# A nanobody at the helical face of a DUF4936 protein

The target was a DUF4936 family protein from Burkholderiaceae: MSAGSSVRAGDPRAGDAPARGVSAMLWFRADPTRDDEVLAALRQVARSIAGFASARIGHRSDEDRPYRTWMIDAGPVDASRLDSLMWRLQKAFNAAGLPALSRGEPQFERFVWIDDEAPGPASPCA

The starting binder was a 121-residue nanobody (VHH): EVQLVESGGGTVQPGGSLRLSCEVSGTDLSLYTSGWDRQAPGKQRELVATINSGGTILYADSVKGRFAISRDKDKNTVYLEMNNLKPEDTAVYYCDVFDIDLPAEDGAESWGQGTQVTVSS

The site was mostly helical. Target Trp87 lay against the nanobody's framework, and target Asn94 met CDR2, the second of its three binding loops. CDR3 covered the positively charged target Arg88 and Lys91 and a nonpolar patch formed by target Ala92, Ala95 and Ala96.

Nothing was measured in a laboratory: every structure and outcome was computed. Numbering is sequential along each chain and follows no antibody scheme. Residues belong to the binder unless marked as the target's.

## The spread of contacts along the helix

The first design combined p.Asn52Gln and p.Glu109Phe. Asn52 had hydrogen-bonded to the backbone of target Asn94, and Glu109 had formed salt bridges with target Arg88 and Lys91. Predicted engagement of the target waned sharply, so the start remained the running best. The binder could not be placed with confidence. Phenylalanine cannot form salt bridges, and the longer glutamine may have misplaced its amide, so either swap could have been responsible.

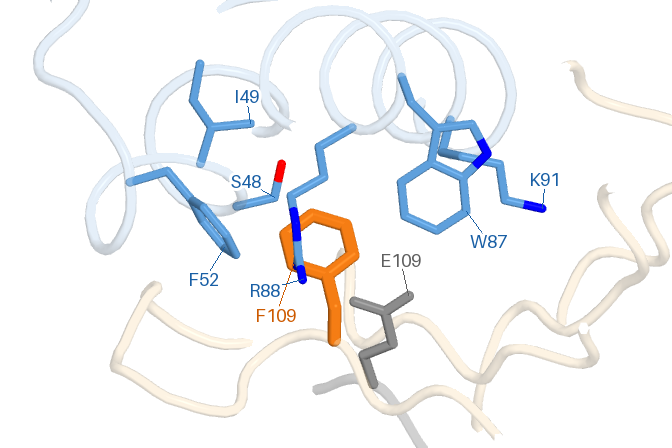
The p.Glu109Phe swap, with the old side chain gray, the new one orange, and target residues including Trp87, Arg88 and Lys91 blue. Here and below, any dashes link polar atoms that lie close in one sampled model; the text goes by what most predictions agree on, which may be fewer bonds.

The next design carried p.Thr56Asn and p.Ile100His. Thr56 had touched target Pro99 and made a backbone hydrogen bond to target Asn94, while Ile100 had covered target Gln44 and the alanine patch. The calculation suggested far poorer binding than for the running best. No reliable arrangement emerged, but a polar ring plausibly fitted the alanine methyl groups less well than isoleucine had.

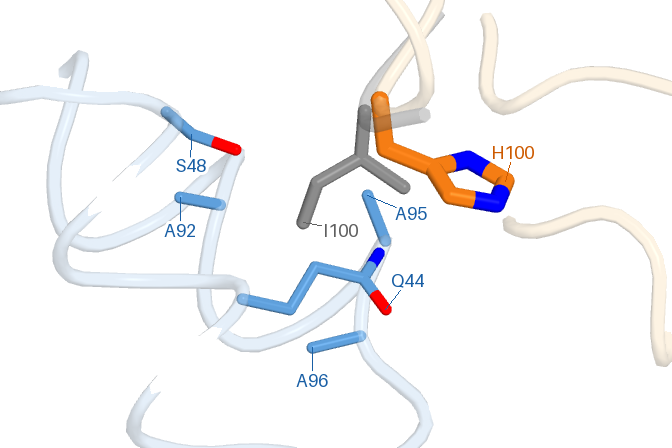
The p.Ile100His swap beside target Gln44, Ala92, Ala95 and Ala96.

## Around target Lys91 and Asn94

The swaps p.Asp96His and p.Phe98His changed neighbours of target Lys91. Asp96 had paired with its charge, and Phe98 had rested against it and target Ala95. The predicted effect was strongly unfavorable for binding, and the complex was left uncertain. Mostly neutral histidines probably replaced neither the negative charge nor the hydrophobic cover.

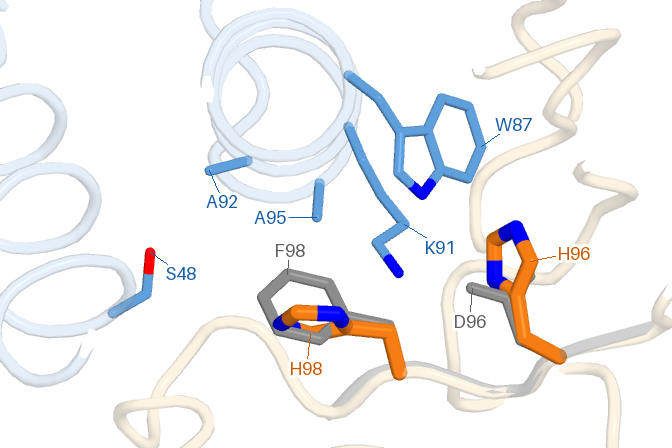
The p.Asp96His and p.Phe98His swaps, overlaid on the earlier pose, near target Trp87, Lys91 and Ala95.

Another design joined p.Leu58Ser to p.Asp96Gly. Leu58 had lain against target Gln90 and Asn94, and Asp96 had bridged to target Lys91. By the model's account, binding likely fell a long way. There was no dependable structure to inspect, although shrinking both side chains presumably sacrificed packing as well as a charge pair.

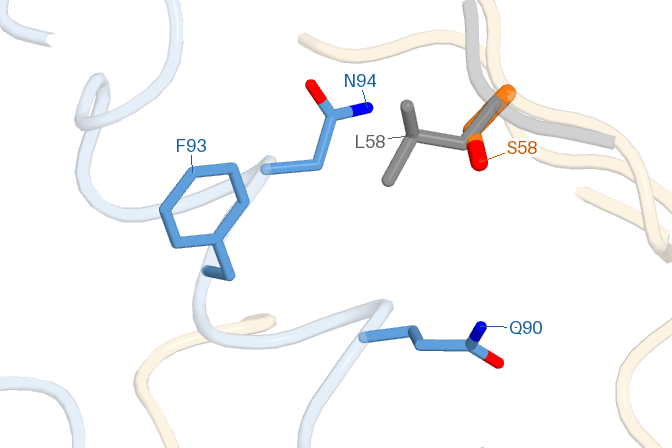
The p.Leu58Ser swap, overlaid on the earlier pose, with target Gln90, Phe93 and Asn94.

Next came p.Asn52Asp and p.Phe98Tyr, at the residue bonded to the backbone of target Asn94 and the ring over target Lys91 and Ala95. Modelled engagement dropped steeply, with no convincing placement. Similar shapes can hide different chemistry: aspartate lacks asparagine's hydrogen-bond donor, and tyrosine adds a hydroxyl that is costly to bury. Either difference may have mattered.

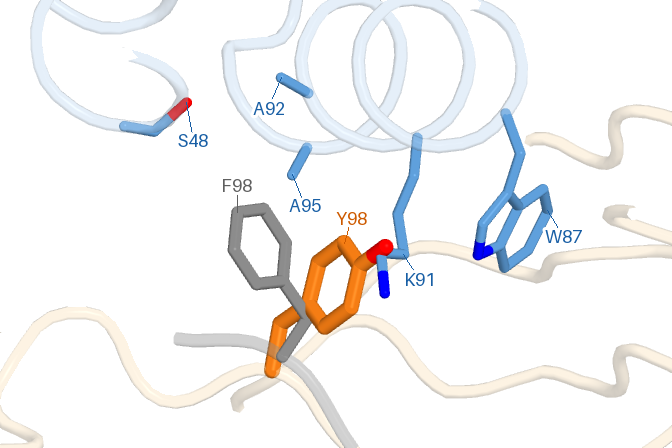
The p.Phe98Tyr swap, overlaid on the earlier pose, near target Trp87, Lys91 and Ala95.

The pair p.Leu58Met and p.Phe98Leu altered the leucine against target Gln90 and Asn94 and the same ring over target Lys91 and Ala95. The calculation suggested better binding, and this design became the running best, carrying both swaps forward. Met58 kept target Asn94, left target Gln90 and reached target Phe93, Pro99 and Phe108, whereas Leu98 touched only target Lys91. Flexible methionine settling among hydrophobic residues was a plausible source of the gain, although neither swap was tested alone.

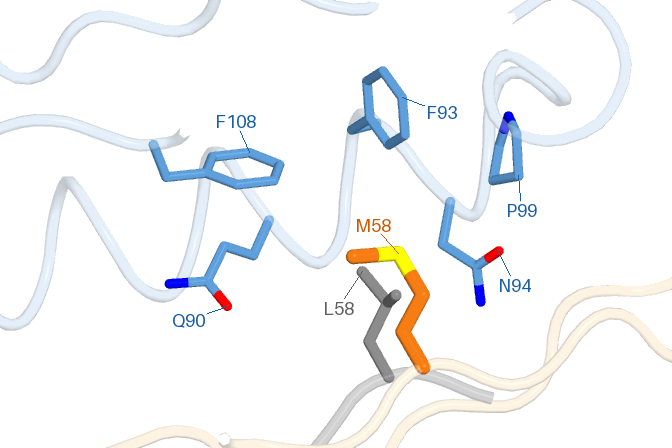
The p.Leu58Met swap among target Gln90, Phe93, Asn94, Pro99 and Phe108.

On that background, p.Asp96Thr and p.Leu98Val replaced the acid paired with target Lys91 and the leucine resting on it. The computed effect was heavily unfavorable, and the binder found no trustworthy position. Threonine removed the charge, and valine may have been too short to reach the helix.

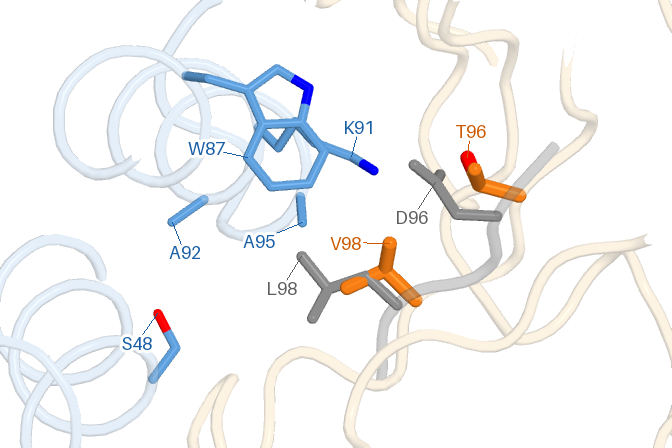
The p.Asp96Thr and p.Leu98Val swaps near target Trp87, Lys91 and Ala95.

## The alanine patch and its surroundings

The following design introduced p.Ile100Asn and p.Leu102Tyr. Ile100 had sat on target Gln44 and the alanine patch, while Leu102 had only grazed target Ser48. The model indicated that binding was likely much diminished. Its geometry was unreliable, but alanine side chains offer an amide no hydrogen-bond partners, which may have counted against Asn100.

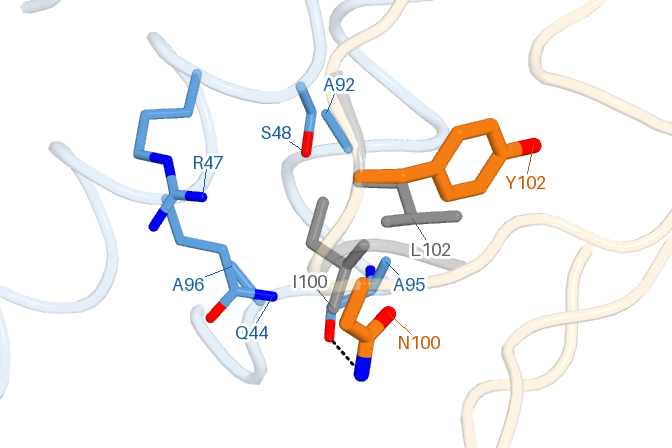
The p.Ile100Asn and p.Leu102Tyr swaps with target Gln44, Ser48, Ala92, Ala95 and Ala96.

Then p.Ile100Asn, again over the patch, was paired with p.Ile51Ser, at a residue that had brushed target Asn94. Predicted engagement weakened greatly, and no clear binding mode remained. The repeated loss cast suspicion on Asn100, though Ser51 could also have disturbed the support beneath CDR2.

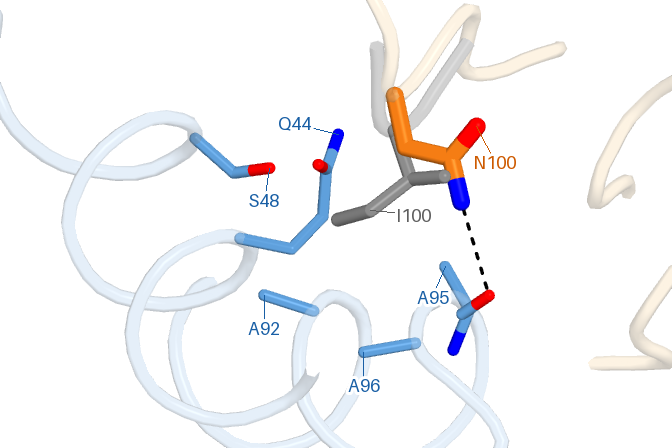
The p.Ile100Asn swap beside target Gln44, Ala92, Ala95 and Ala96.

With p.Asn52Lys and p.Leu102Tyr, the contacts involved were the hydrogen bond to the backbone of target Asn94 and the light touch on target Ser48. The calculation pointed to much poorer binding and gave no settled complex. A long, charged lysine was perhaps a poor substitute for a compact amide, but the tyrosine's share was unknown.

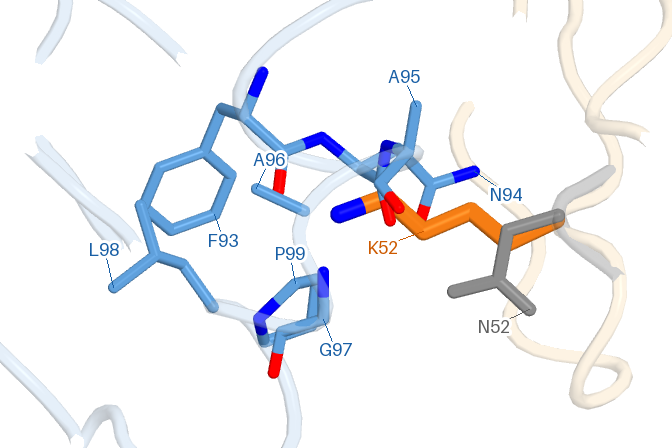
The p.Asn52Lys swap, overlaid on the earlier pose, near target Phe93, Asn94 and Pro99.

The swaps p.Asp101Glu and p.Glu109Arg changed two CDR3 acids. Asp101 had hydrogen-bonded to target Gln44, and Glu109 had leaned on target Trp87 and Arg88 while forming salt bridges with target Arg88 and Lys91. The predicted effect was unfavorable. Glu101 kept the hydrogen bond, but Arg109 merely skimmed target Arg88. Reversing a charge beside two basic residues was the likelier cause.

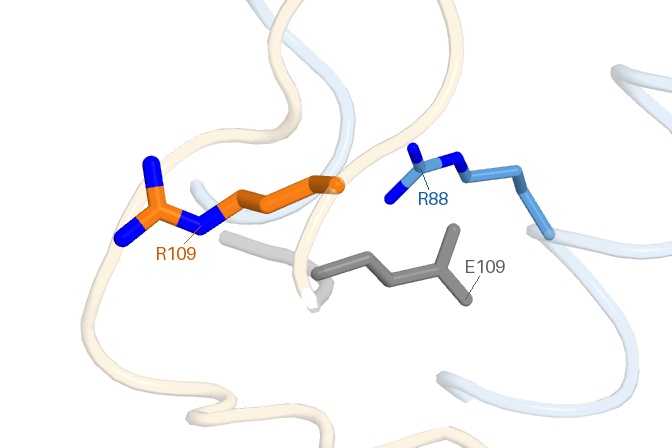
The p.Glu109Arg swap near target Arg88, with the old binder overlaid on the new pose.

Another design held p.Thr33Ile and p.Ala104Pro. Thr33, in CDR1, had touched target Ala95, and Ala104 had shared a backbone-to-backbone hydrogen bond with target Ser48. According to the model, binding likely suffered badly, and the binder's position was doubtful. Proline lacks a backbone NH and restricts loop shape, while the larger isoleucine may have crowded the helix.

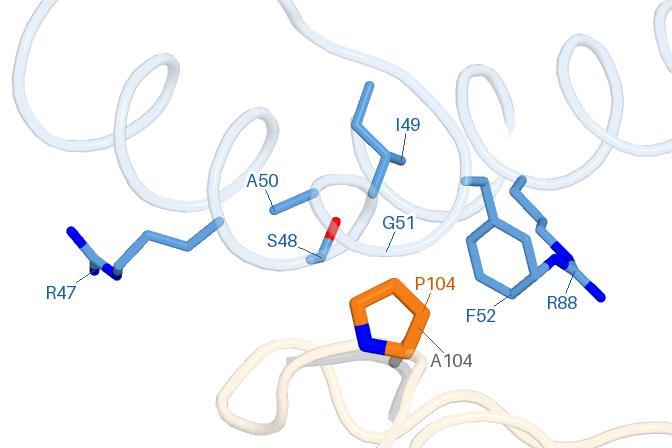
The p.Ala104Pro swap near target Arg47, Ser48, Gly51 and Phe52.

## The flanks at target Pro99 and Ser48, and the helix between

Next were p.Met58Ile and p.Leu102His. Met58 had contacted target Phe93, Asn94, Pro99 and Phe108, and Leu102 had just reached target Ser48. Computed engagement waned. Ile58 retained only target Phe93 and Asn94, and His102 made no lasting contact, although Pro103 settled against target Ser48. The branched isoleucine probably lacked methionine's reach.

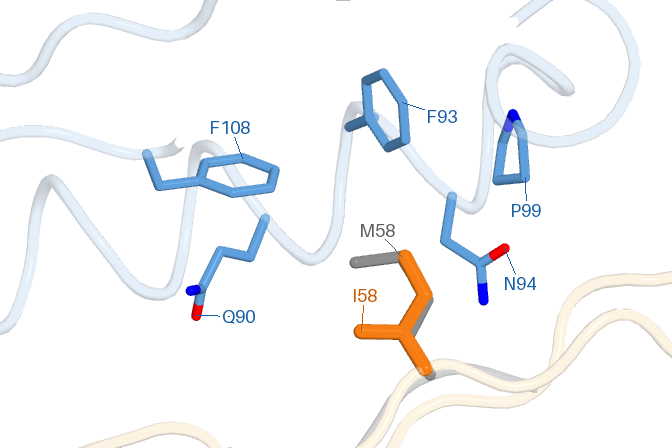
The p.Met58Ile swap among target Phe93, Asn94, Pro99 and Phe108.

The pair p.Thr56Asn and p.Pro103His followed. Thr56 had bonded through its backbone to target Asn94 and touched target Pro99, while Pro103 had lightly met target Arg47 and Ser48. The calculation suggested far poorer binding. Without a credible structure, contacts could not explain the loss, though removing proline may have loosened CDR3.

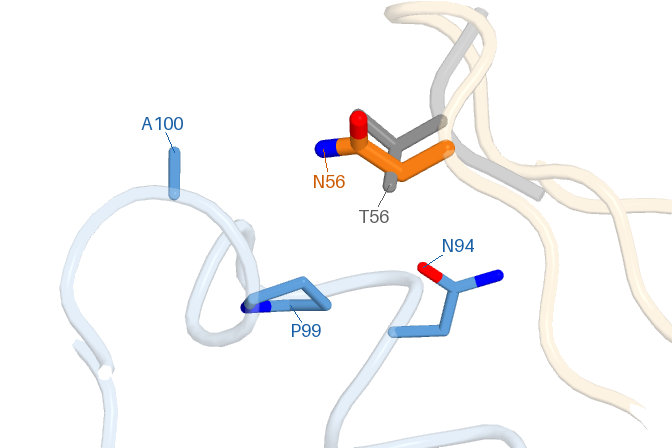
The p.Thr56Asn swap beside target Asn94, Pro99 and Ala100.

The same p.Thr56Asn, beside target Asn94 and Pro99, was then combined with p.Ile100Met, at the residue covering target Gln44 and the alanine patch. The modelled effect was strongly unfavorable. Asn56 preserved threonine's contacts, and Met100 kept isoleucine's while adding target Ser48, but Asp101 lost its hydrogen bond to target Gln44. That loss may have contributed, yet the contacts hardly explained so large a fall.

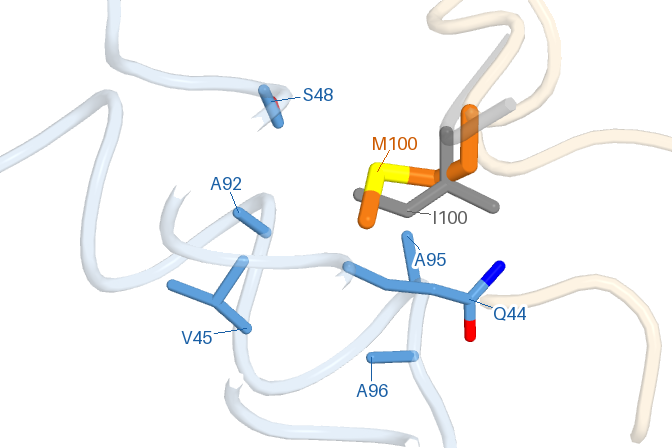
The p.Ile100Met swap with target Gln44, Ser48, Ala92, Ala95 and Ala96.

A further design used p.Ile100Leu and p.Pro103His, changing the isoleucine on the patch and the proline that had grazed target Arg47 and Ser48. From the prediction, binding was likely diminished. The binder shifted: Leu100 held the alanines but left target Gln44, His103 found no stable partner, and Asp101 again lost its hydrogen bond. Isoleucine's particular shape may have helped to position its neighbour.

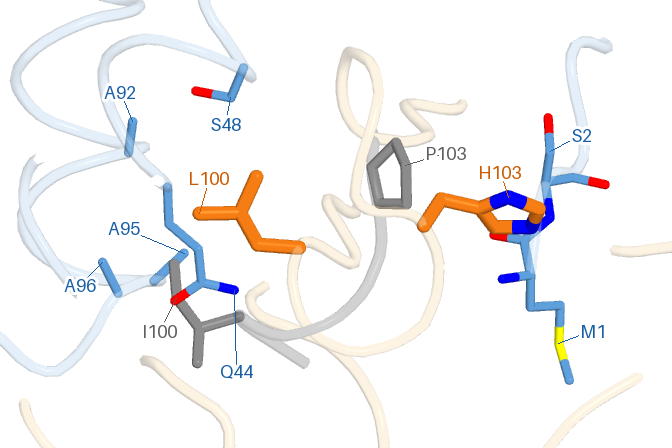
The p.Ile100Leu and p.Pro103His swaps near target Gln44, Ser48, Ala92, Ala95 and Ala96.

Then came p.Thr56Glu and p.Leu98Phe, the latter restoring the starting residue. Thr56 had engaged target Asn94 and Pro99, and Leu98 had touched target Lys91. Predicted engagement intensified greatly, and both swaps passed into a new running best. Glu56 kept the backbone hydrogen bond and the contact with target Pro99, and added target Ala100. Phe98 spread across target Trp87, Arg88, Lys91, Ala92 and Ala95, more widely than at the start. Thr50 also gained a hydrogen bond to target Lys91, and Asn52 a backbone hydrogen bond to target Asn94. The whole face seemed better seated, but the credit could not be divided between the swaps.

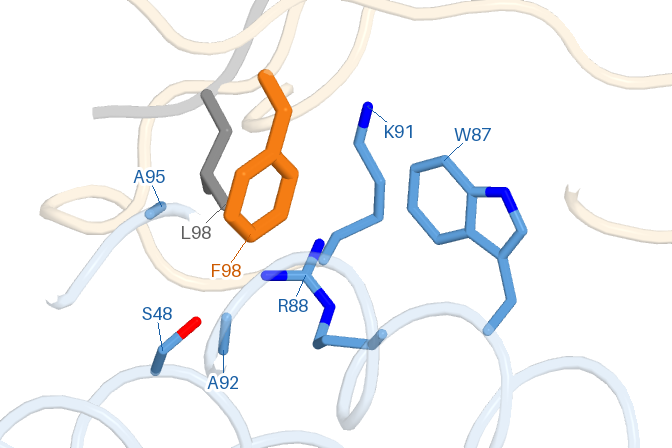
The p.Leu98Phe swap among target Trp87, Arg88, Lys91, Ala92 and Ala95.

From there, p.Asn52Glu and p.Phe98Ala replaced the asparagine bonded to target Asn94 and the ring lying across the helix. The calculation suggested far poorer binding, and the running best stood. No firm placement emerged. Alanine presumably left a gap, and glutamate's side chain could not donate asparagine's hydrogen bond.

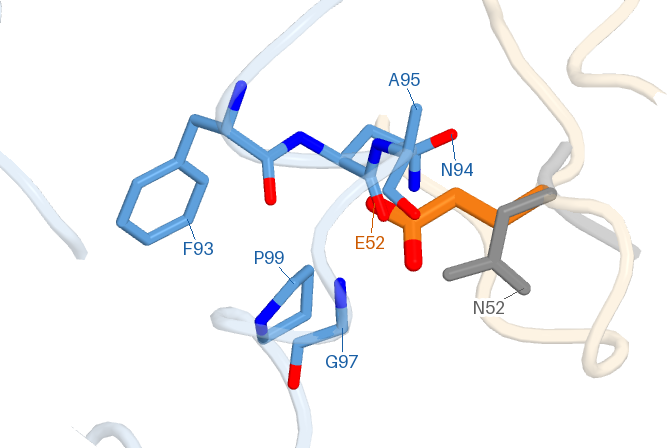
The p.Asn52Glu swap, overlaid on the earlier pose, near target Phe93, Asn94, Ala95 and Pro99.

## The interface as a whole

The best design overall differed from the start by p.Thr56Glu and p.Leu58Met, and was predicted to bind far better, with a confidently modelled interface: EVQLVESGGGTVQPGGSLRLSCEVSGTDLSLYTSGWDRQAPGKQRELVATINSGGEIMYADSVKGRFAISRDKDKNTVYLEMNNLKPEDTAVYYCDVFDIDLPAEDGAESWGQGTQVTVSS

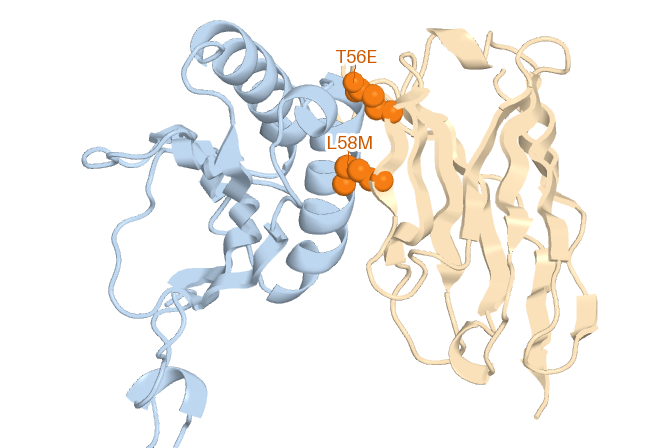
The whole final complex, with the target pale blue, the binder pale orange and the side chains that differ from the start as orange spheres.

The predictions favored hydrophobic side chains of particular shapes: Phe98 across the helix, Ile100 on the alanine patch, and the long, flexible Met58 reaching target Phe93, Pro99 and Phe108. Around them they favored the acids Asp96 and Glu109 opposite target Lys91 and Arg88, and Asp101 bonded to target Gln44. Target Asn94 was held by Thr50, the compact amide of Asn52 and the backbone of Glu56, a residue that also met target Pro99 and Ala100. In the framework, Asp37, Leu47 and Trp111 surrounded target Trp87, and Lys64 paired with target Glu105, though none of these was varied.

Because every design changed two residues, the lessons for single positions remained inferences. With that caution, the predictions argued against removing or reversing the charges at 96 and 109, replacing Asn52 or Ile100 even with close relatives, placing asparagine at 56, and putting small or polar side chains at 58 or 98.